# Minibinder substitutions against a Jeotgalibacillus exonuclease domain-containing protein

The target is an exonuclease domain-containing protein from Jeotgalibacillus, possibly a single domain of it.

Target sequence: MNFTAIDFETANRSRNSICSVGVVEVTDGIITNEYYSLINPMQPFDAVNCGIHGIFEQDVKSAPTFSEYWPVLKGQLENKMIIAHNASFDMGVLRASLDASNHSYPMIDYGCSYILSKKAFPALQSYRLSSIASMLDIPLMHHQALDDARASAKIVLEIASRKEIATIEDLHVKMGVTAGSIFPGGYRAASGAKKRVSSKRSSYYR

Starting binder: MSRFSRELIRLIARERAKLILEAERRGEDVADAERYFHNFFKGMNRMTEEELAEFYREAAAALEELRRR

Here is the predicted structure of the unmutated complex.
């Protein structure tokens, strides 16, 4: 089981307002590396966002911009299976930030721990990160991107363990879900439907 | 554990109500607006059941208020 979990926090309603990123690498079924950075969005901070994640404008004054941090982040994400809880949000944030900084899109496949949880546990009242984490006894301590990325990784590992599935690719196949992708020139959204050979390849969120 | 204050819940609920109202005024699918809001405000992933119930009560009240003016 090899994959990388990610979480972004944003300063305001703009998808390109990243103010922190957490990255959790899973190799051979275990968490092997964790990375966290503040990001200076060079944008205002909305009170709602600050209240949710506790990051304020003064906290990011000396942090790198997204463009400055991207070479590091690209190395952590490129040519990998990336997991996020509600991944369409985080991948939309990534694409908007790449567009705003005039960076080309990397080659990324991505999955959603929200979608995977719905397939693995179909009768639950809620698939929010806190609800799934609570059910699986995964601690959620801080409103921080690293803690959320770690929880998403542990959720996927627990599903894989309970289903006795060895790889992230087989997990998607056996759960009947289609991974999304980002690539130069476009992207494809993750979905709860089985992958179809030669299905349409249009970008869903252009 | 880490609980949302009533004030923060009202603030998040008002933002949801604004998004729903804007979708209605543009003739867009309200269900898509709700999915977008949920994904956008990742803090809701951390709410307890009680906090979420309070959020939905506040969101309904905010939407009614915004529809009046």
């Amino acid at each position: 089981m090899n994959f990388t979990a990610i979480d972004f926090e944003t300063a305001n309603r703009s998808r390109n307002s990243i103010c922190s990123v957490g990255v959790v690498e899973v190799t051979d079924g275990i968490i092997t590396n964790e990375y966290y950075s503040l990001i200076n969005p060079m944008q205002p901070f909305d009170a709602v966002n600050c209240g949710i994640h506790g990051i304020f404008e003064q906290d990011v004054k000396s942090a790198p911009t997204f463009s400055e941090y991207w070479p590091v982040l690209k190395g952590q994400l490129e040519n990998k299976m990336i997991i996020a809880h509600n991944a369409s949000f985080d991948m939309g944030v990534l694409r908007a930030s790449l567009d705003a900084s005039n960076h080309s899109y990397p080659m990324i496949d991505y999955g959603c721990s929200y979608i995977l949880s719905k397939k693995a546990f179909p009768a639950l009242q809620s698939y929010r990160l806190s609800s799934i984490a609570s059910m699986l006894d995964i601690p959620l301590m801080h409103h921080q991107a690293l803690d959320d990325a770690r929880a998403s990784a542990k959720i996927v590992l627990e599903i894989a363990s309970r289903k006795e599935i060895a790889t992230i690719e087989d997990l998607h196949v056996k759960m009947g879900v289609t991974a999304g992708s980002i690539f130069p020139g476009g992207y494809r959204a993750a979905s709860g439907a089985k992958k179809r050979v030669s299905s349409k390849r249009s970008s869903y969120y252009r | 554990m880490s609980r949302f204050s009533r004030e923060l819940i009202r603030l998040i609920a008002r933002e949801r109500a604004k998004l729903i109202l804007e979708a209605e005024r543009r003739g867009e699918d309200v269900a898509d607006a709700e999915r977008y809001f949920h994904n956008f405000f990742k803090g809701m992933n951390r709410m307890t059941e009680e906090e979420l119930a309070e959020f939905y009560r506040e969101a309904a009240a905010a939407l009614e208020e915004l529809r009046r003016r």

Every structure and binding outcome here is a computed prediction, with no affinity measurement behind it.

## L to Q at position 8, F to V at position 40, F to Y at position 41

Predicted affinity falls, and the starting binder remains the template, the best design so far. In it, binder L8 rests against target G51, F40 against target N12 and R13, and F41 against target V48. Making these side chains smaller or more polar may weaken the packing, but the variant cannot be placed reliably on the target.

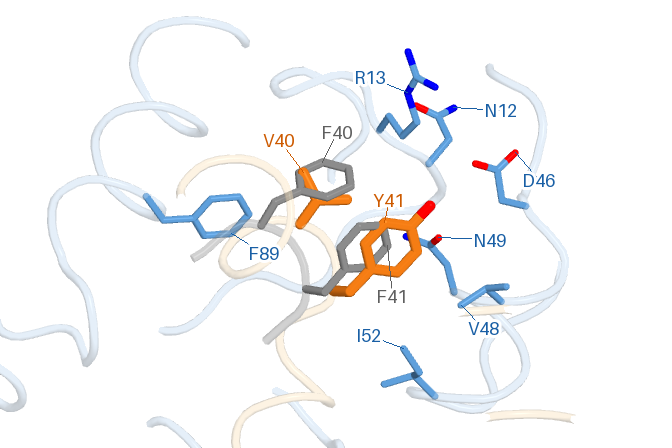
F to V at position 40 and F to Y at position 41 near target N12, R13 and V48, with old side chains gray, new ones orange and target residues blue. The close-ups each come from a single predicted structure, whose polar contacts are dashed; the discussion ignores those that don't recur across predictions.

## F to Y at position 4, A to P at position 33, N to A at position 39

Predicted affinity rises, making this variant the template. In the binder's opening loop, F4 has no stable contact, whereas Y4 lies against target H143 and hydrogen bonds to it and to the target I52 backbone. Binder position 33 stays clear, and A39 only grazes target I52. The binder also shifts, bringing its H38 onto target F89, so no single substitution can take the credit.

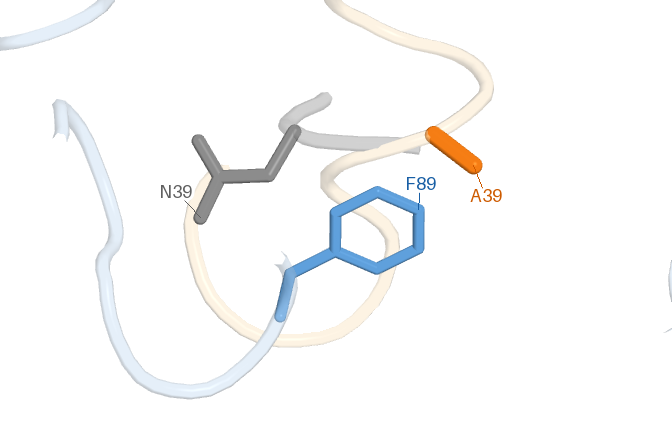
N to A at position 39 near target F89, with the old binder overlaid on the new pose.

## E to R at position 22, E to Q at position 34, R to D at position 35

The template stays, as predicted affinity falls. None of the old side chains holds a lasting contact. The new R22, in binder helix 1, puts positive charge near target R13, so repulsion is a plausible cause. In the binder loop, Q34 brushes target R15 and D35 makes no steady contact.

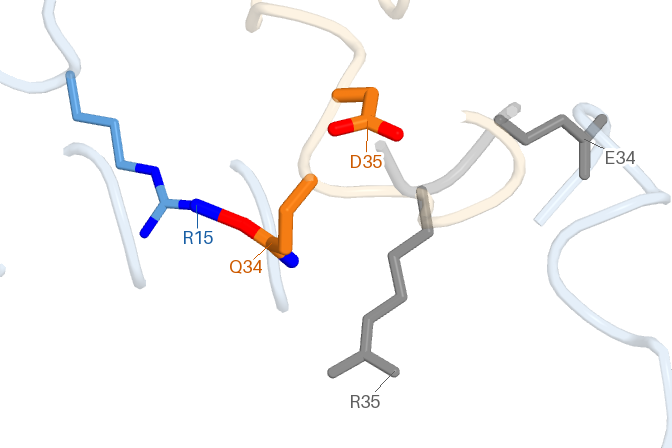
E to Q at position 34 and R to D at position 35 near target R15, with the old binder overlaid on the new pose.

## E to R at position 15, E to D at position 22, D to N at position 32

Predicted affinity falls sharply, and the variant is dropped. Binder E15 lies against target V48, while E22 and D32 lack stable contacts. An arginine at position 15 could repel nearby target R13, though no dependable pose emerges to check this.

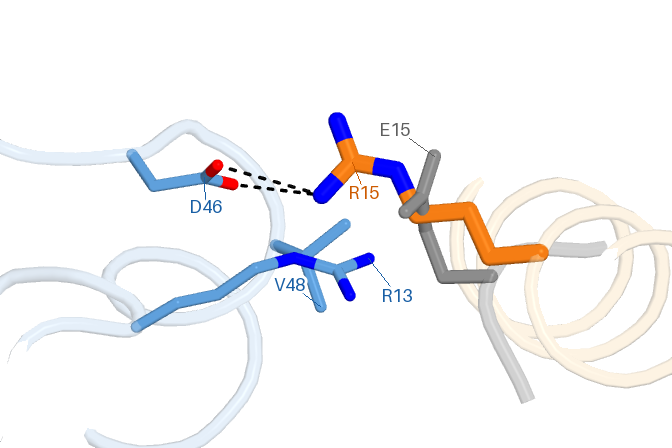
E to R at position 15, with target R13, D46 and V48.

## F to I at position 41

This substitution raises predicted affinity and enters the template. F41, in binder helix 2, only skims target N86, whereas I41 packs against both target N86 and F89. The compact, branched side chain appears to fit better than the flat ring. Elsewhere, binder E22 gains a salt bridge to target R13.

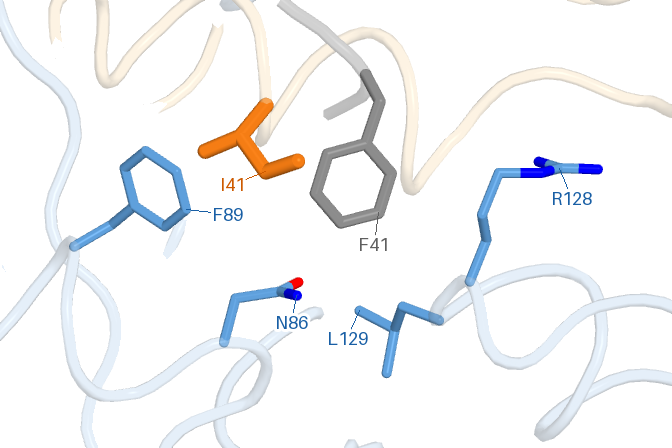
F to I at position 41, with target N86, F89, R128 and L129.

## Y to F at position 4

Predicted affinity holds about level, and the template keeps Y4. Binder F4 still sits on target I52 but loses the hydrogen bond to its backbone and the packing on target H143. The hydroxyl therefore seems dispensable here, which cautions against crediting it with the earlier gain.

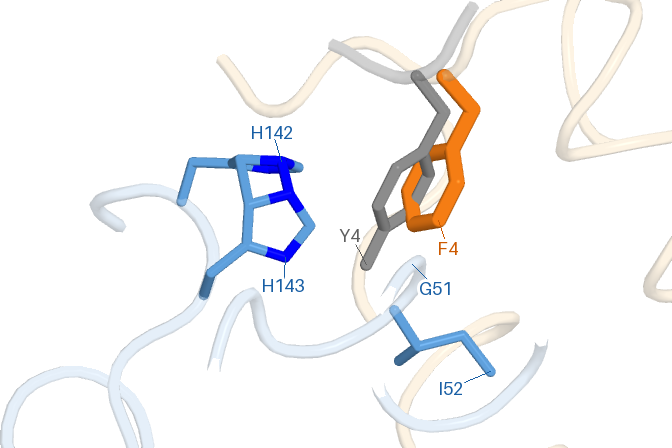
Y to F at position 4, with target I52 and H143.

## E to H at position 15, I to V at position 41, L to I at position 52

A steep fall in predicted affinity leaves the template unchanged. Binder E15 contacts target V48, I41 contacts target N86 and F89, and L52 in helix 3 lies along target R128. Even modest changes of shape could loosen these fits, but without a credible pose the cause is unresolved.

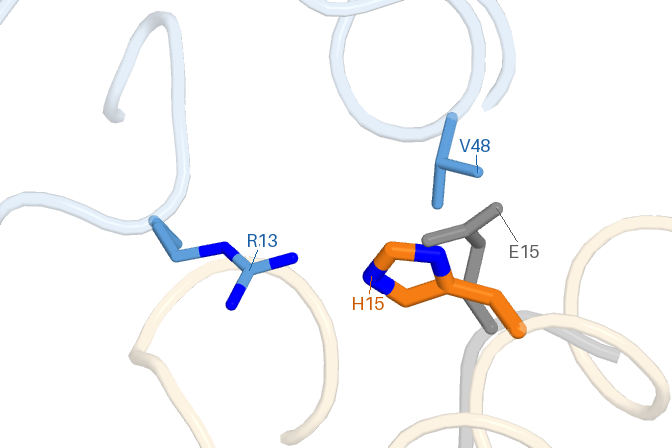
E to H at position 15, with target R13 and V48.

## N to G at position 45

Predicted affinity falls steeply, so N45 stays. This helix 2 residue hydrogen bonds to target N86 and the target L129 backbone, packs on L129, and bonds through its own backbone to target S130. The glycine variant has no reliable placement. Losing the side-chain amide probably removes an anchor, and glycine's flexibility may also unsettle the helix.

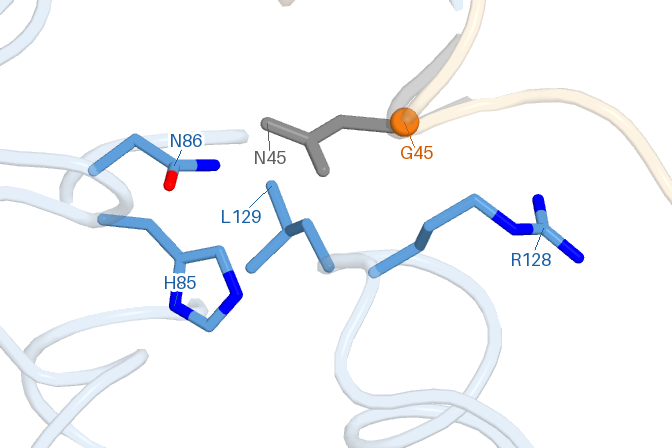
N to G at position 45, with target N86, R128 and L129.

## L to V at position 11, E to Q at position 22

Predicted affinity falls, and neither substitution is kept. Binder L11 packs against target V48, which the shorter valine hardly reaches. Neutral Q22 gives up the salt bridge to target R13. Either loss in helix 1 could contribute.

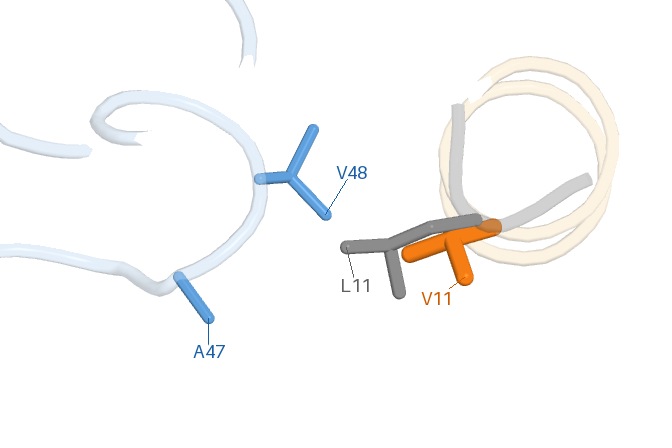
L to V at position 11, with target A47 and V48.

## R to Y at position 16, E to D at position 34, M to I at position 44

With a rise in predicted affinity, this variant becomes the template. Binder I44 keeps methionine's backbone hydrogen bond to target R128 and adds packing against it, a suitable pairing given arginine's long aliphatic stem. Binder D34 leaves target F89 as P33 settles onto it, and position 16 stays out of contact. The added packing may help, although the gain cannot be apportioned and comes despite binder E22 losing its salt bridge.

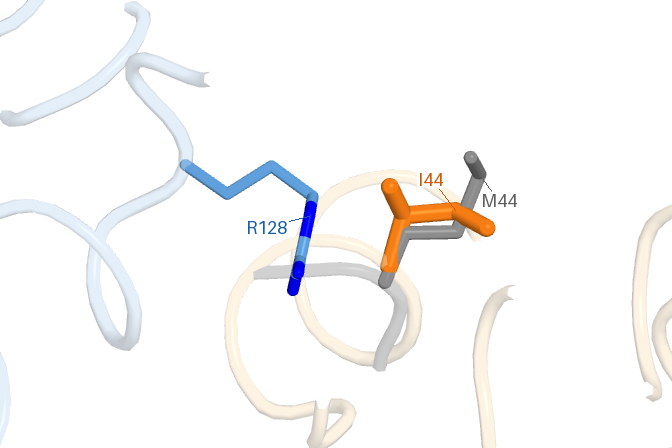
M to I at position 44, with target R128.

## A to H at position 39, E to S at position 49

Predicted affinity falls a long way, and the template stands. Binder A39 sits against target N49, where a histidine ring may not fit. Binder E49 forms a salt bridge with target R128 that serine cannot make. Both explanations are tentative, since the variant yields no trustworthy pose.

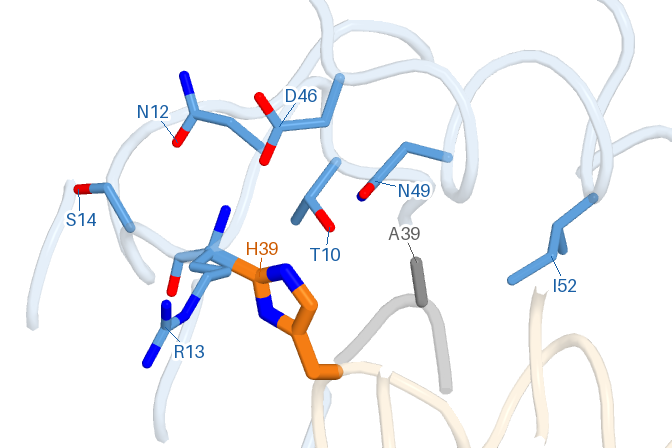
A to H at position 39, with target N12, R13, N49 and I52.

## L to E at position 19, F to N at position 37

Predicted affinity rises sharply, and both substitutions join the template. In binder helix 1, L19 has no lasting contact, while E19 packs against target R13 and forms a salt bridge with it. In the binder loop, N37 keeps phenylalanine's contact with target R13 and trades packing on target V48 for a hydrogen bond to target N49. Polar side chains seem well matched to this charged and polar patch.

The pose also moves. Binder E22 regains its salt bridge to target R13 as E15 loses its own, and binder Y16 and I41 reach target Y205 and Y204, respectively. The gain may reflect this whole rearrangement.

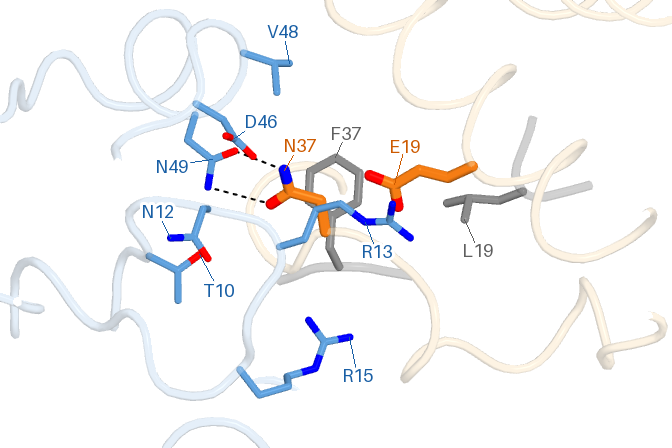
F to N at position 37 and L to E at position 19, with target R13, V48 and N49.

## I to Y at position 44

There is little change in predicted affinity, so the template retains I44. Binder Y44 preserves the backbone hydrogen bond and packing with target R128 but loses target Y205. Other binder contacts with target Y204 and Y205 also go, while binder Y4 regains its bond to the target I52 backbone. Either side chain apparently serves against target R128.

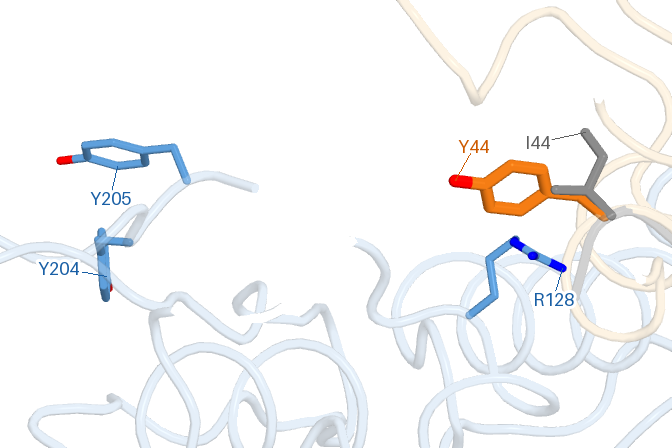
I to Y at position 44, with target R128, Y204 and Y205.

## K to Y at position 42, I to L at position 44, R to H at position 46

This variant's predicted affinity falls heavily, and it is set aside. In helix 2, binder K42 forms salt bridges with target D7 and D90, and R46 with target D147 and D148. Binder Y42 instead packs and hydrogen bonds around target E9 and H143, and H46 hydrogen bonds to target D148, but the salt bridges are gone. Binder L44 also loses the packing on target R128 and Y205. Neutral contacts probably cannot replace positive charge in so acidic a pocket, though the charge changes are not tested alone.

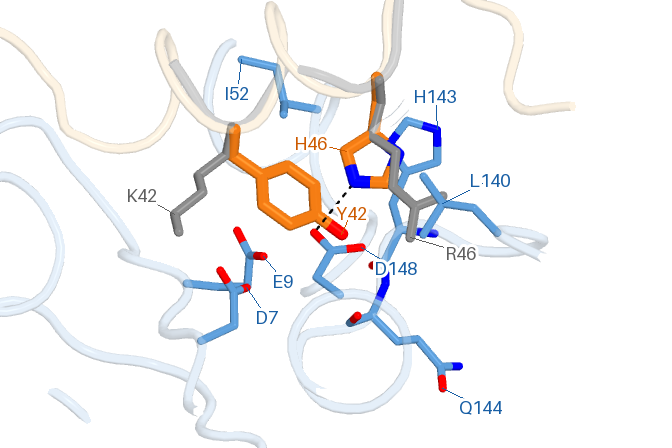
K to Y at position 42 and R to H at position 46, with target D7, E9, H143 and D148.

## Y to R at position 4, N to M at position 45

The fall in predicted affinity is large, and the template is kept. Binder R4 loses tyrosine's contacts with target I52 and H143. Binder M45 retains backbone bonds to target S130 and packs on target Y114 and R128, but the hydrogen bond to target N86 disappears. Together with the glycine variant, this suggests that the asparagine amide matters, although position 4 may share the blame.

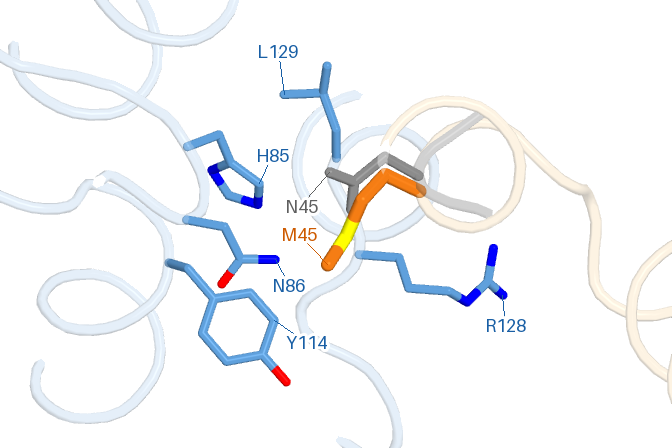
N to M at position 45, with target N86, Y114, R128 and L129.

## E to Q at position 22, A to I at position 31, M to Q at position 47

Predicted affinity falls markedly, so these substitutions are not carried forward. Binder Q22 loses the salt bridge to target R13, and I31 only brushes target F89. In the loop after helix 2, Q47 keeps its backbone bond to target S130 but not to target R128. The binder shifts, and its L11, I12 and E15 lose packing on target A47 or V48, so the cost may be spread across the interface.

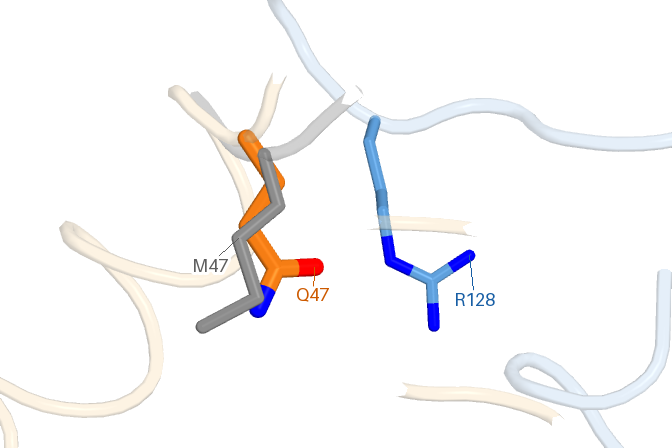
M to Q at position 47, with target R128.

## What the predictions favor

The best design is the variant that introduces E19 and N37, with predicted affinity far above the starting binder's. It also carries Y4, Y16, P33, D34, A39, I41 and I44.

Final binder: MSRYSRELIRLIAREYAKEILEAERRGEDVADPDRYNHAFIKGINRMTEEELAEFYREAAAALEELRRR

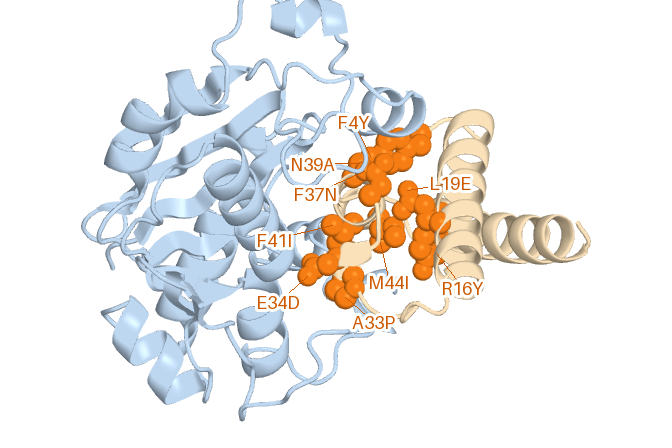
The final complex, with the target pale blue, the binder pale orange and side chains that differ from the start as orange spheres.

The predictions favor a polar anchor in binder helix 2, beside compact hydrophobic packing. The clearest single-substitution evidence supports N45, which bonds to target N86, L129 and S130, and I41, which packs on target N86 and F89.

The other preferences rest largely on combined substitutions and modelled contacts. Binder K42 and R46 supply positive charge to the target's aspartates. Glutamates at binder positions 19 and 22 meet target R13, and E49 meets target R128. Binder L8, L11, I12 and F40 cover the surface around target A47, V48, G51 and I52, while N37 and a small A39 sit against target N49. Binder position 4 accepts either Y or F, and position 44 either I or Y.

The predictions argue against replacing binder N45, neutralizing K42 and R46, placing positive charge near target R13, shortening L11 or enlarging A39.